The target was a plasmid stabilization protein from an unclassified member of the Chloroflexota, or possibly one domain of that protein. The site lay mainly on its strands and adjoining loops, where hydrophobic side chains sat among acidic and basic ones.

Target sequence: MSGGRYRVELAPAAQRQLRKLPPGVAAGLRGPILALALEPRPPGATKLETSDFWRIRIGDIRVIYAIDDADAIVIVLRVARRSESTYRRVP

The binder was a nanobody, numbered here sequentially along its chain, and it began as: EVQLVESGGGTVQPGGSLRLSCEVSGTDVDISKLGWDRQAPGKQRELVATINVFDRTKYADSVKGRFAISRDKDKNTVYLEMNNLKPEDTAVYYCDVSSWRPDTGEGFRSWGQGTQVTVSS

Here is the predicted structure of the unmutated complex.
């Protein structure tokens, strides 16, 4: 593979969280999430302290993800609104 | 709140085997970086093994080929299989978890209370 393209995957929890978002909000996330395939550390990405996890914000949505540079994979682990304290994970 | 409960420690003879378990609550093992540390009396804590969300494992040189870390998402448990145990493996073994808080998105790391492994002739 040419340098810089990553495969972007969604963990099951993130898939469920996307389905709970309004369809227009979920549709607006597609472009920015797919853009991680070309640049997994975009401007504004934050590495979470004490871990190998990253966070970006897309509007009021926070996306938590991890990067595997060796196999060129990004896995999206969480998708939720920034102020959504009552949002619950579904098994 | 994240809780980690280690079990499976004990006393074995050199060459023996043990399997350590760490039951995790408050976060999911399949979305966390997991590991085992150990600390022998009078020694510094050392990293023994890690497994990340991509199933990539890393081991301390002293345990490569003898120890294996794994996880079971159905039981939300992380394991350390220890084979061909040696007296220098004697230590308290700690499960550790690195993850992120669902409400804030901030990272955290937590350890359990530890389980004793003693290898003696």
């Amino acid at each position: 593979m040419s340098g810089g393209r990553y495969r972007v995957e969604l963990a099951p929890a993130a898939q469920r969280q996307l389905r709970k978002l309004p369809p227009g909000v979920a549709a607006g996330l597609r472009g920015p999430i797919l853009a991680l395939a070309l640049e997994p550390r975009p401007p504004g990405a934050t590495k979470l302290e004490t871990s190998d996890f990253w966070r970006i914000r897309i509007g009021d949505i926070r996306v938590i993800y991890a990067i595997d540079d060796a196999d060129a994979i990004v896995i999206v682990l969480r998708v939720a609104r920034r102020s959504e304290s009552t949002y619950r994970r579904v098994p | 709140e994240v809780q980690l409960v280690e079990s499976g420690g004990g006393t074995v003879q050199p060459g023996g085997s043990l399997r350590l378990s760490c039951e995790v609550s408050g976060t999911d093992v399949d979305i966390s970086k997991l590991g085992w540390d150990r600390q022998a009396p009078g020694k510094q804590r050392e990293l023994v093994a890690t497994i990340n969300v991509f199933d990539r494992t890393k081991y301390a040189d002293s345990v490569k080929g003898r120890f294996a870390i794994s996880r079971d998402k159905d039981k939300n448990t992380v394991y350390l299989e220890m084979n061909n145990l040696k007296p220098e493996d004697t230590a308290v073994y700690y499960c550790d978890v690195s993850s992120w808080r669902p409400d804030t998105g901030e990272g955290f790391r937590s350890w359990g209370q530890g389980t004793q492994v003693t290898v003696s002739s």

All structures and binding effects described here were computed, and experiments would be needed to confirm them. Each variant carried mutations in the nanobody and was compared with the baseline, the best design up to that point. At the outset, the nanobody's CDR1 reached target Asp52 and Leu77, CDR2 lay around target Ala66 to Ile75, and CDR3 met target Phe53, Ile64 and several arginines.

The first variant had isoleucine in place of Ser99, glutamine in place of Pro102, tyrosine in place of Glu106 and serine in place of Arg109, all in CDR3. The result was a large predicted loss. Pro102 had made a backbone hydrogen bond to target Arg78, while the other three had only grazed the surface. The variant could not be placed reliably on the target, so the cause remained unclear.

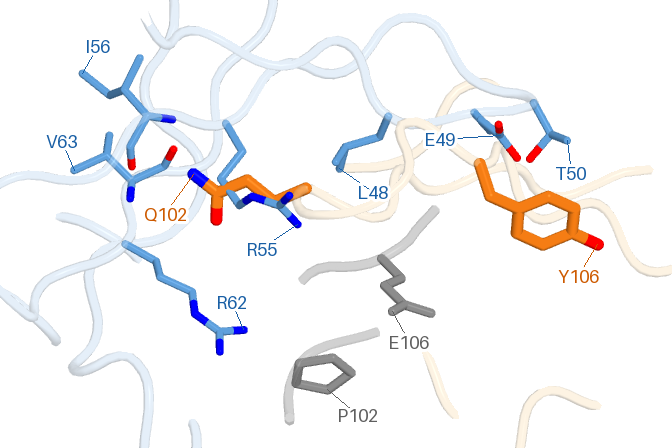
Gln102 and Tyr106, overlaid on the earlier pose, are shown near target Leu48, Arg55 and Arg62, with old side chains gray, new ones orange and target residues blue. Only one of the repeated predictions is pictured each time, with dashes for its possible hydrogen bonds; a bond that most other predictions lack is treated as absent in the text.

Phenylalanine in place of Trp100 was predicted to boost binding. The smaller ring in CDR3 packed against the same target residues, Phe53, Ile64, Leu77 and Arg78, although the binder's Gly105 lost its backbone hydrogen bond to target Arg55. The contacts did not explain the gain, but a single ring may have fitted this largely hydrophobic patch more comfortably. Phe100 entered the baseline.

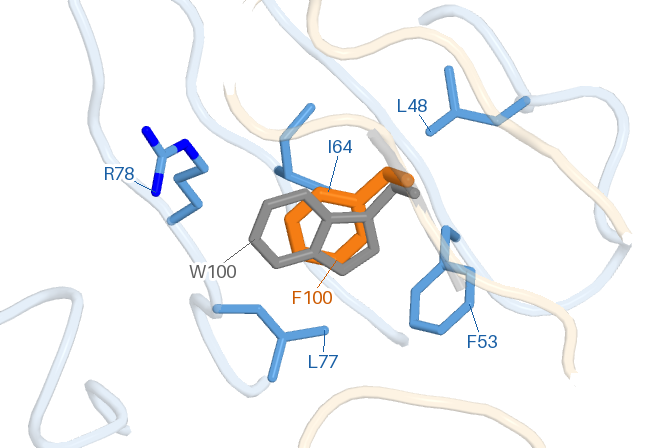
Phenylalanine in place of Trp100 is shown with target Phe53, Ile64, Leu77 and Arg78.

Tyrosine in place of Ile31, tyrosine in place of Arg101, aspartate in place of Thr104 and aspartate in place of Gly105 together gave a predicted gain. In CDR1, Ile31 had packed only on target Leu77, whereas Tyr31 also covered Ala11, Pro12 and Ile75. In CDR3, position 101 went from no stable contact to resting on target Tyr87 and Arg89. The backbone hydrogen bond at position 104 moved from target Arg62 to Arg55, with which the new Asp105 formed a salt bridge. As the pose shifted, the binder's Asp103 also paired with target Arg62.

Wider nonpolar contact and a more acidic loop facing arginines probably both helped, though no single mutation could be credited. All four were carried forward.

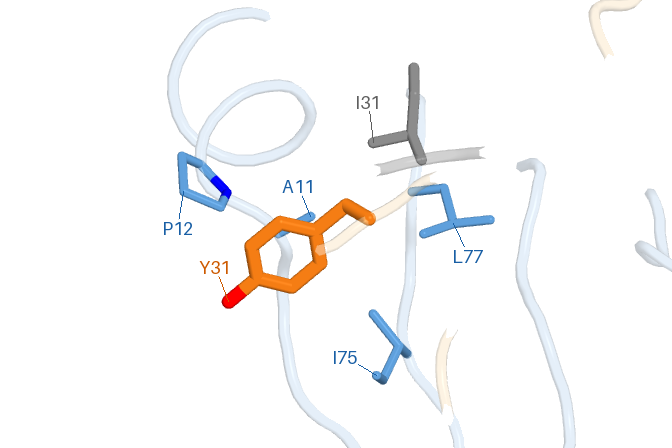
Tyrosine in place of Ile31 is shown with target Ala11, Pro12, Ile75 and Leu77.

A variant with leucine in place of Arg56 and tyrosine in place of Phe108 was predicted to diminish binding. Arg56 in CDR2 had formed salt bridges with target Asp68 and Asp71, and the uncharged leucine found no lasting partner. Position 108 in CDR3 gave up its packing on target Arg89 and only brushed Thr50. Either change could have contributed, and neither was kept.

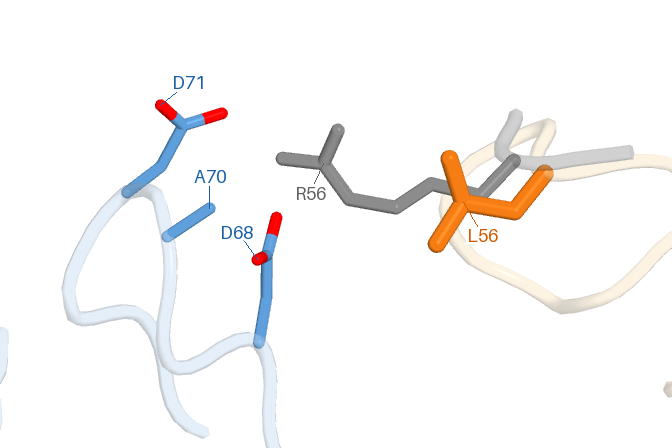
Leucine in place of Arg56 is shown with target Asp68, Ala70 and Asp71.

With tyrosine in place of Phe54 and leucine in place of Pro102, the predicted loss was large. Phe54 in CDR2 had nestled against target Ala66, Ile67, Asp68, Ile73 and Ile75. Tyr54 retained only Ile75, lying instead against target Glu9 and hydrogen bonding to the backbone of Leu10. Position 102 exchanged packing on target Arg62 and Ser85 for Arg78 and Val90, with backbone hydrogen bonds to Arg62 and Val90. The tyrosine hydroxyl may have been hard to accommodate in the old niche, although the paired mutations left this uncertain.

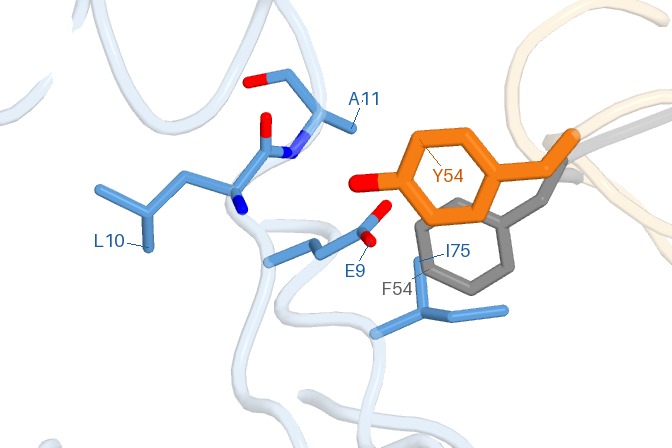
Tyrosine in place of Phe54 is shown near target Glu9, Leu10 and Ile75, with the old binder overlaid on the new pose.

Valine in place of Phe54, combined with methionine in place of Tyr101, was predicted to diminish binding sharply. Of the target residues around the former phenylalanine, the short valine reached only Ile75. Met101 left target Tyr87 and Arg89 and scarcely met Arg78. The pose moved, drawing the binder's Tyr31 away from target Ala11, Pro12 and Ile75. Removing two rings apparently cost too much packing surface.

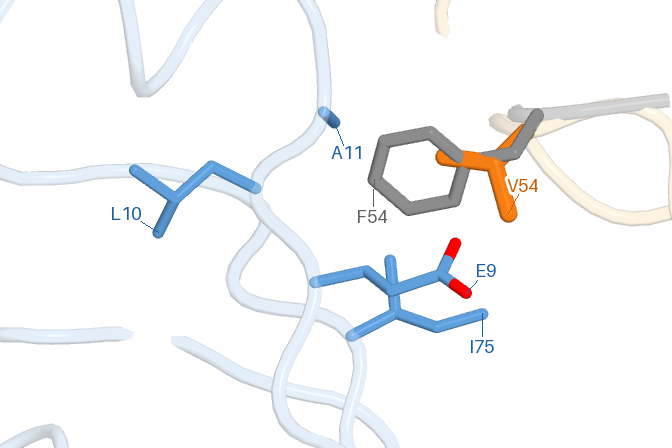
Valine in place of Phe54 is shown near target Ala11 and Ile75, with the old binder overlaid on the new pose.

Tyrosine in place of Phe100 left predicted binding essentially unchanged. The ring kept its contacts with target Leu48, Phe53 and Ile64 and added Arg78, while the binder's Ser98 and Glu106 gained hydrogen bonds to target Thr50. This patch seemed to have room for a hydroxyl, but the extra contacts brought no net benefit, and Phe100 stayed.

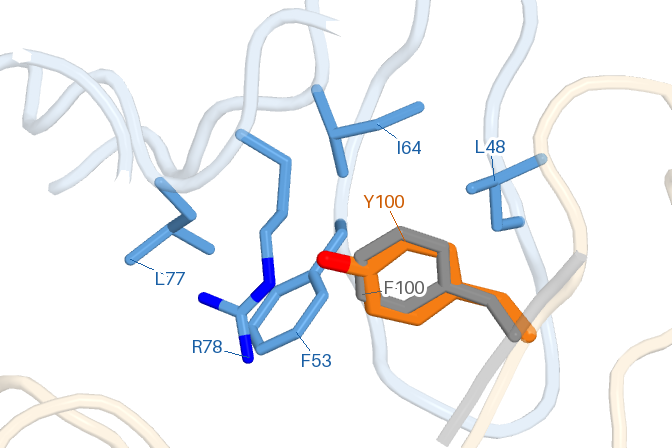
Tyrosine in place of Phe100 is shown with target Leu48, Phe53, Ile64 and Arg78.

Histidine in place of Arg56 and phenylalanine in place of Pro102 together made little predicted difference. His56 lost both salt bridges and only skimmed target Asp68. Phe102 kept proline's contacts with target Arg62 and Ser85, spread onto Ile64, Arg78, Ala80 and Val90, and made a backbone hydrogen bond to Arg55. Better packing in one loop may have offset lost charge pairing in the other. The baseline was retained.

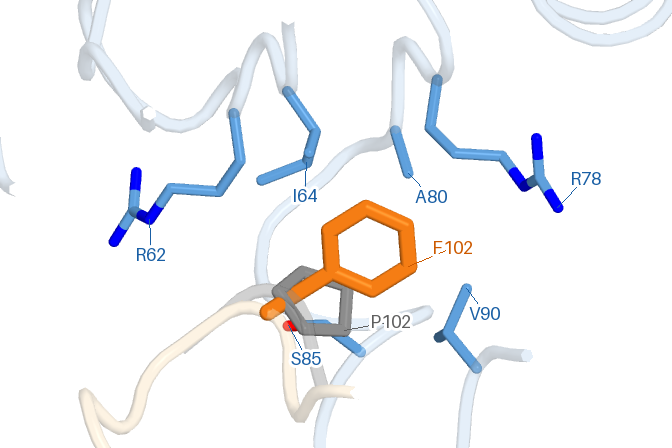
Phenylalanine in place of Pro102 is shown with target Arg62, Ile64, Arg78, Ala80, Ser85 and Val90.

The next variant carried phenylalanine in place of Tyr31, leucine in place of Phe54, phenylalanine in place of Tyr101 and glycine in place of Ser110. It suffered a large predicted loss, and no dependable pose emerged. The three original rings had each packed on the target, while Ser110 in CDR3 had lightly touched target Arg89. With all three CDRs altered, the damage could not be localized.

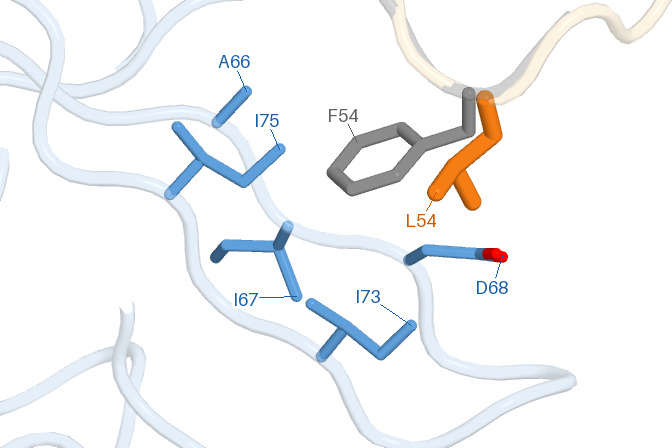
Leucine in place of Phe54, overlaid on the earlier pose, is shown with target Ala66, Ile67, Asp68, Ile73 and Ile75.

Glutamine in place of Asp103 brought a predicted loss. The aspartate had formed a salt bridge with target Arg62 and packed against Arg82, whereas the neutral amide made only glancing contact with those residues and Ser83. The binder's Asp104 gained a salt bridge to target Arg89, but its Tyr101 and Phe108 each lost a packing contact. A short acidic side chain appeared better suited to these arginines and was retained.

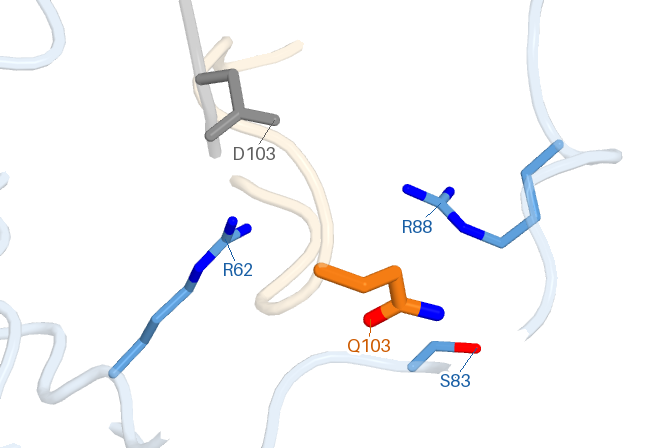
Glutamine in place of Asp103 is shown near target Arg62, Ser83 and Arg88, with the old binder overlaid on the new pose.

On its own, glycine in place of Ser110 was predicted to diminish binding. Only a faint contact with target Arg89 disappeared at that position, yet the pose shifted. The binder's Asp103 and Asp105 lost their salt bridges to target Arg62 and Arg55, and its Tyr101 left target Tyr87. Glycine allows more backbone freedom and may have loosened CDR3, so the serine stayed.

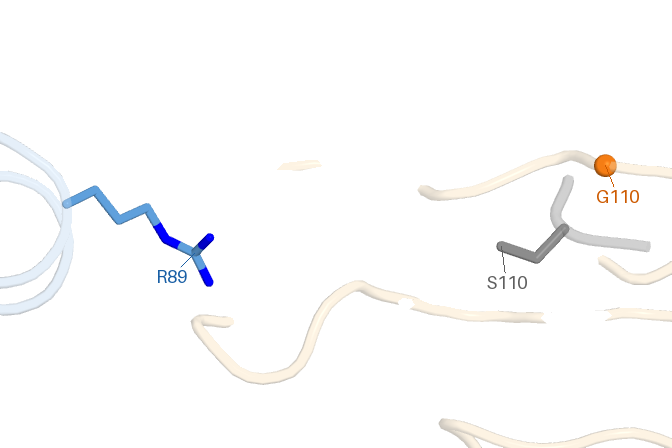
Glycine in place of Ser110 is shown with target Arg89.

Arginine in place of Lys33 produced a large predicted loss. Like the lysine, it packed on target Ser51 and formed a salt bridge with Asp52. The pose changed, however, separating the binder's Tyr31 from target Ile75, its Tyr101 from target Tyr87 and its Asp105 from target Arg55. The bulkier guanidinium group may have preserved the local charge pair at the expense of the wider fit.

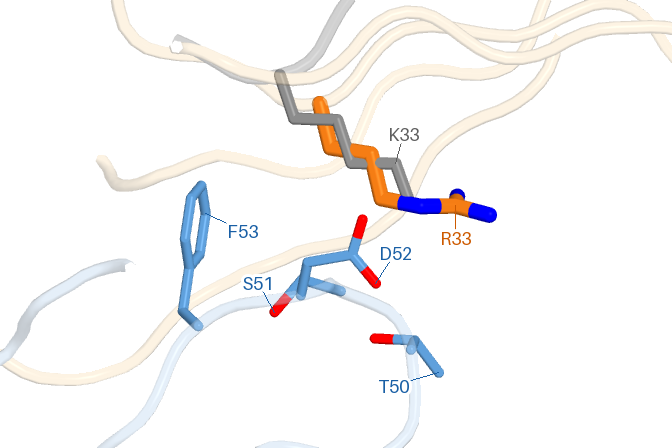
Arginine in place of Lys33 is shown with target Thr50, Ser51, Asp52 and Phe53.

Leucine in place of Pro102, together with glutamate in place of Asp105, was predicted to boost binding. Leu102 kept the packing on target Arg62, traded Ser85 for Ile64 and Ala80, and made a backbone hydrogen bond to Arg55. Position 105 gave up its salt bridge to target Arg55, instead packing on Thr46 and bonding backbone to backbone with Glu49. Leucine probably suited the nonpolar surface, and removing proline freed a backbone NH, though the two mutations shared the credit. Both joined the baseline, which suggested that Tyr54 had been the main liability when Leu102 appeared earlier.

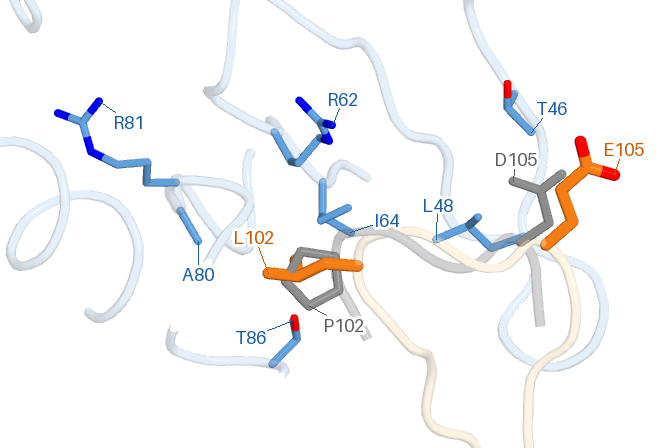
Leucine in place of Pro102 and glutamate in place of Asp105 are shown with target Thr46, Leu48, Arg62, Ile64 and Ala80.

A predicted loss came with valine in place of Phe100 and glutamate in place of Asp103. Val100 held on to target Phe53 and Ile64 and gained Arg78, but lost Leu48. Asp103 had by now paired with both Arg57 and Arg62 of the target, and Glu103 reached neither despite its equal charge. In the shifted pose, the binder's Leu102 also left target Arg55, Arg62 and Ile64. Side-chain size seemed to matter at one or both positions.

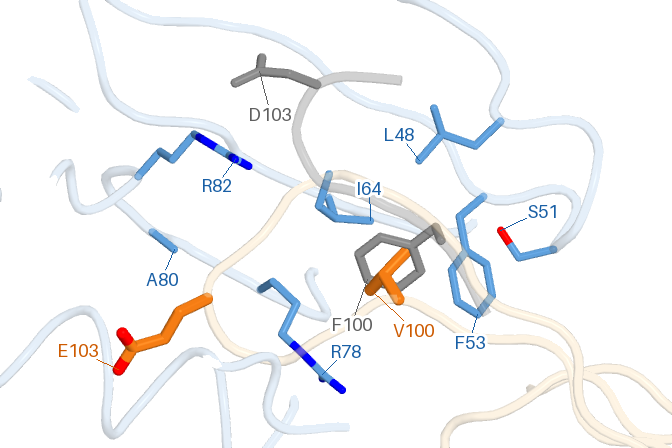
Valine in place of Phe100 and glutamate in place of Asp103 are shown with target Leu48, Phe53, Ile64, Arg78 and Arg82.

Arginine in place of Tyr31 was predicted to diminish binding greatly. The packing on target Ala11, Pro12, Ile75 and Leu77 gave way to a hydrogen bond with the backbone of Pro91, at the target's C-terminus. The binder shifted, and its Lys33 and Ser98 lost their packing on target Ser51. A charged group was probably a poor match for the nonpolar patch.

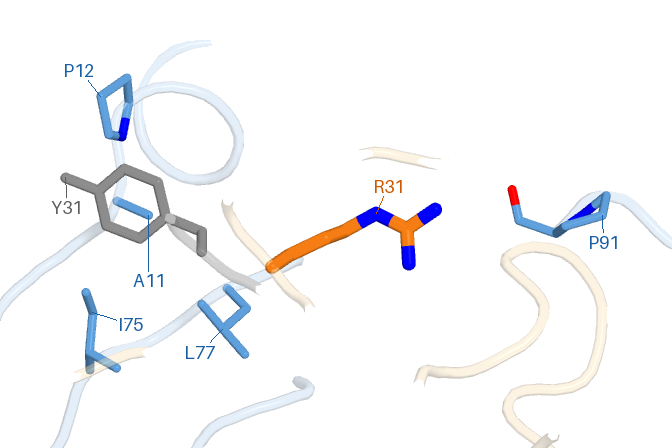
Arginine in place of Tyr31 is shown with target Ala11, Pro12, Ile75, Leu77 and Pro91.

Phenylalanine in place of Tyr31 had no appreciable predicted effect. It rested on the same target residues, Ala11, Pro12, Ile75 and Leu77, implying that the ring did the work and the hydroxyl was dispensable. Tyr31 remained in the baseline.

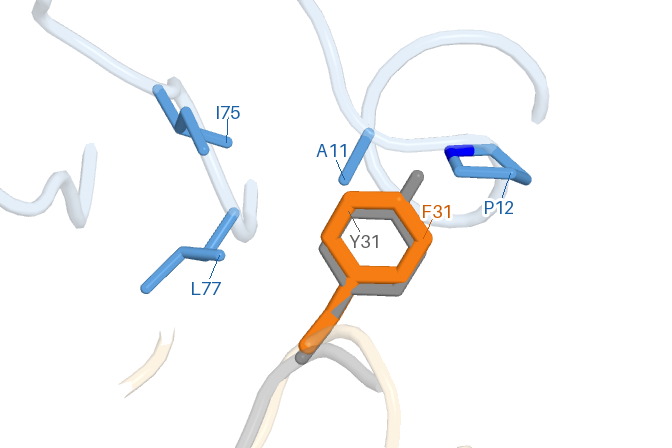
Phenylalanine in place of Tyr31 is shown with target Ala11, Pro12, Ile75 and Leu77.

Alanine in place of Leu102 and asparagine in place of Asp104 led to a large predicted loss. Ala102 kept none of leucine's contacts with target Arg55, Arg62, Ile64 and Ala80. Position 104, previously at the fringe of target Leu48 and Arg55, made a backbone hydrogen bond to Arg78. The pose shifted, and the binder's Asp103 lost its salt bridge to target Arg57. Reduced packing was a plausible cause, as was one less negative charge beside a basic surface.

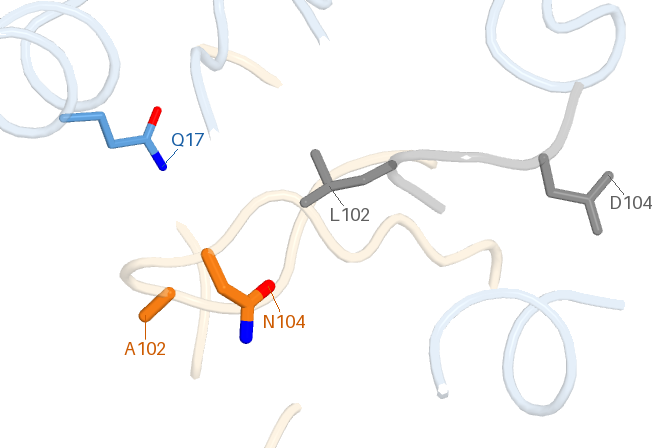
Alanine in place of Leu102 and asparagine in place of Asp104 are shown with target Gln17, with the old binder overlaid on the new pose.

Histidine in place of Asp103 was predicted to diminish binding markedly. The salt bridges to target Arg57 and Arg62 and the packing on Arg82 were replaced by a backbone hydrogen bond to Ser83. As the pose moved, the binder's Leu102 lost target Arg55 and Arg62, although its Glu105 paired with that Arg55. The result again suggested that a compact carboxylate anchored this part of CDR3.

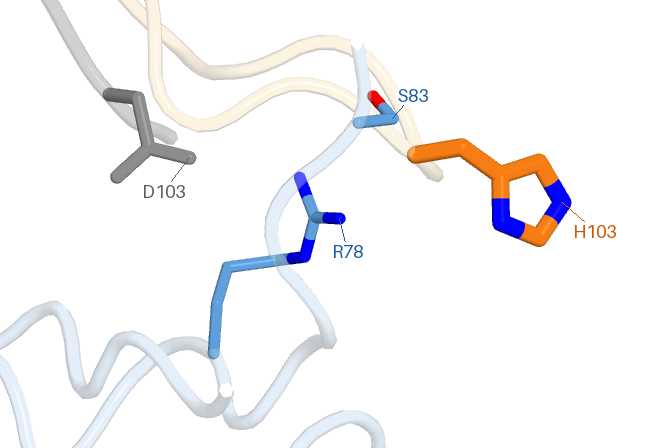
Histidine in place of Asp103 is shown near target Arg78 and Ser83, with the old binder overlaid on the new pose.

Tryptophan in place of Phe54, paired with proline in place of Phe108, gave a large predicted loss. The model could not settle on a credible pose. Phe54 had fitted against target Ala66 to Asp68, Ile73 and Ile75, while Phe108 had only brushed target Thr50. The indole may have been too large for its niche, or proline may have distorted CDR3.

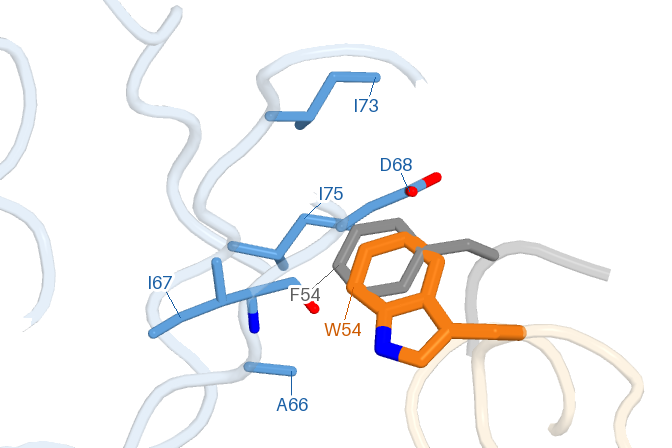
Tryptophan in place of Phe54 is shown with target Ala66, Ile67, Asp68, Ile73 and Ile75.

The best design overall was therefore the baseline carrying Tyr31, Phe100, Tyr101, Leu102, Asp104 and Glu105. Its interface was modelled with confidence, and it represented a large predicted gain over the starting nanobody.

Final sequence: EVQLVESGGGTVQPGGSLRLSCEVSGTDVDYSKLGWDRQAPGKQRELVATINVFDRTKYADSVKGRFAISRDKDKNTVYLEMNNLKPEDTAVYYCDVSSFYLDDEEGFRSWGQGTQVTVSS

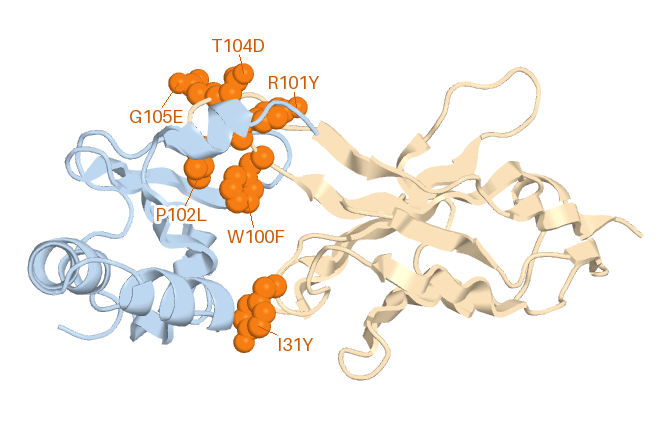
The whole final complex is shown with the target pale blue, the binder pale orange and the side chains that differ from the start as orange spheres.

The predictions favored a binder that covered the target's nonpolar patches with well-sized hydrophobic groups. These were tyrosine or phenylalanine at position 31 for target Ala11, Pro12, Ile75 and Leu77, and the same choice at 100 for target Leu48, Phe53 and Ile64. Position 102 did well with leucine against target Arg62, Ile64 and Ala80. Phenylalanine was preferred at 54, beside target Ile73 and Ile75, where every replacement accompanied a large predicted loss, though none was tested alone.

Among charged residues, the predictions favored the binder's Lys33 opposite target Asp52 and its Asp103 opposite target Arg57 and Arg62. Less firmly, they supported its Arg56 beside target Asp68 and Asp71, and its Glu105 along target Thr46 and Glu49. They argued against arginine at 31 or 33, glutamine or histidine at 103 and glycine at 110, and, from combined mutations, against small side chains at 100 or 102. Keeping a charge was not always enough, as the favored side chains also let the surrounding loops hold their contacts.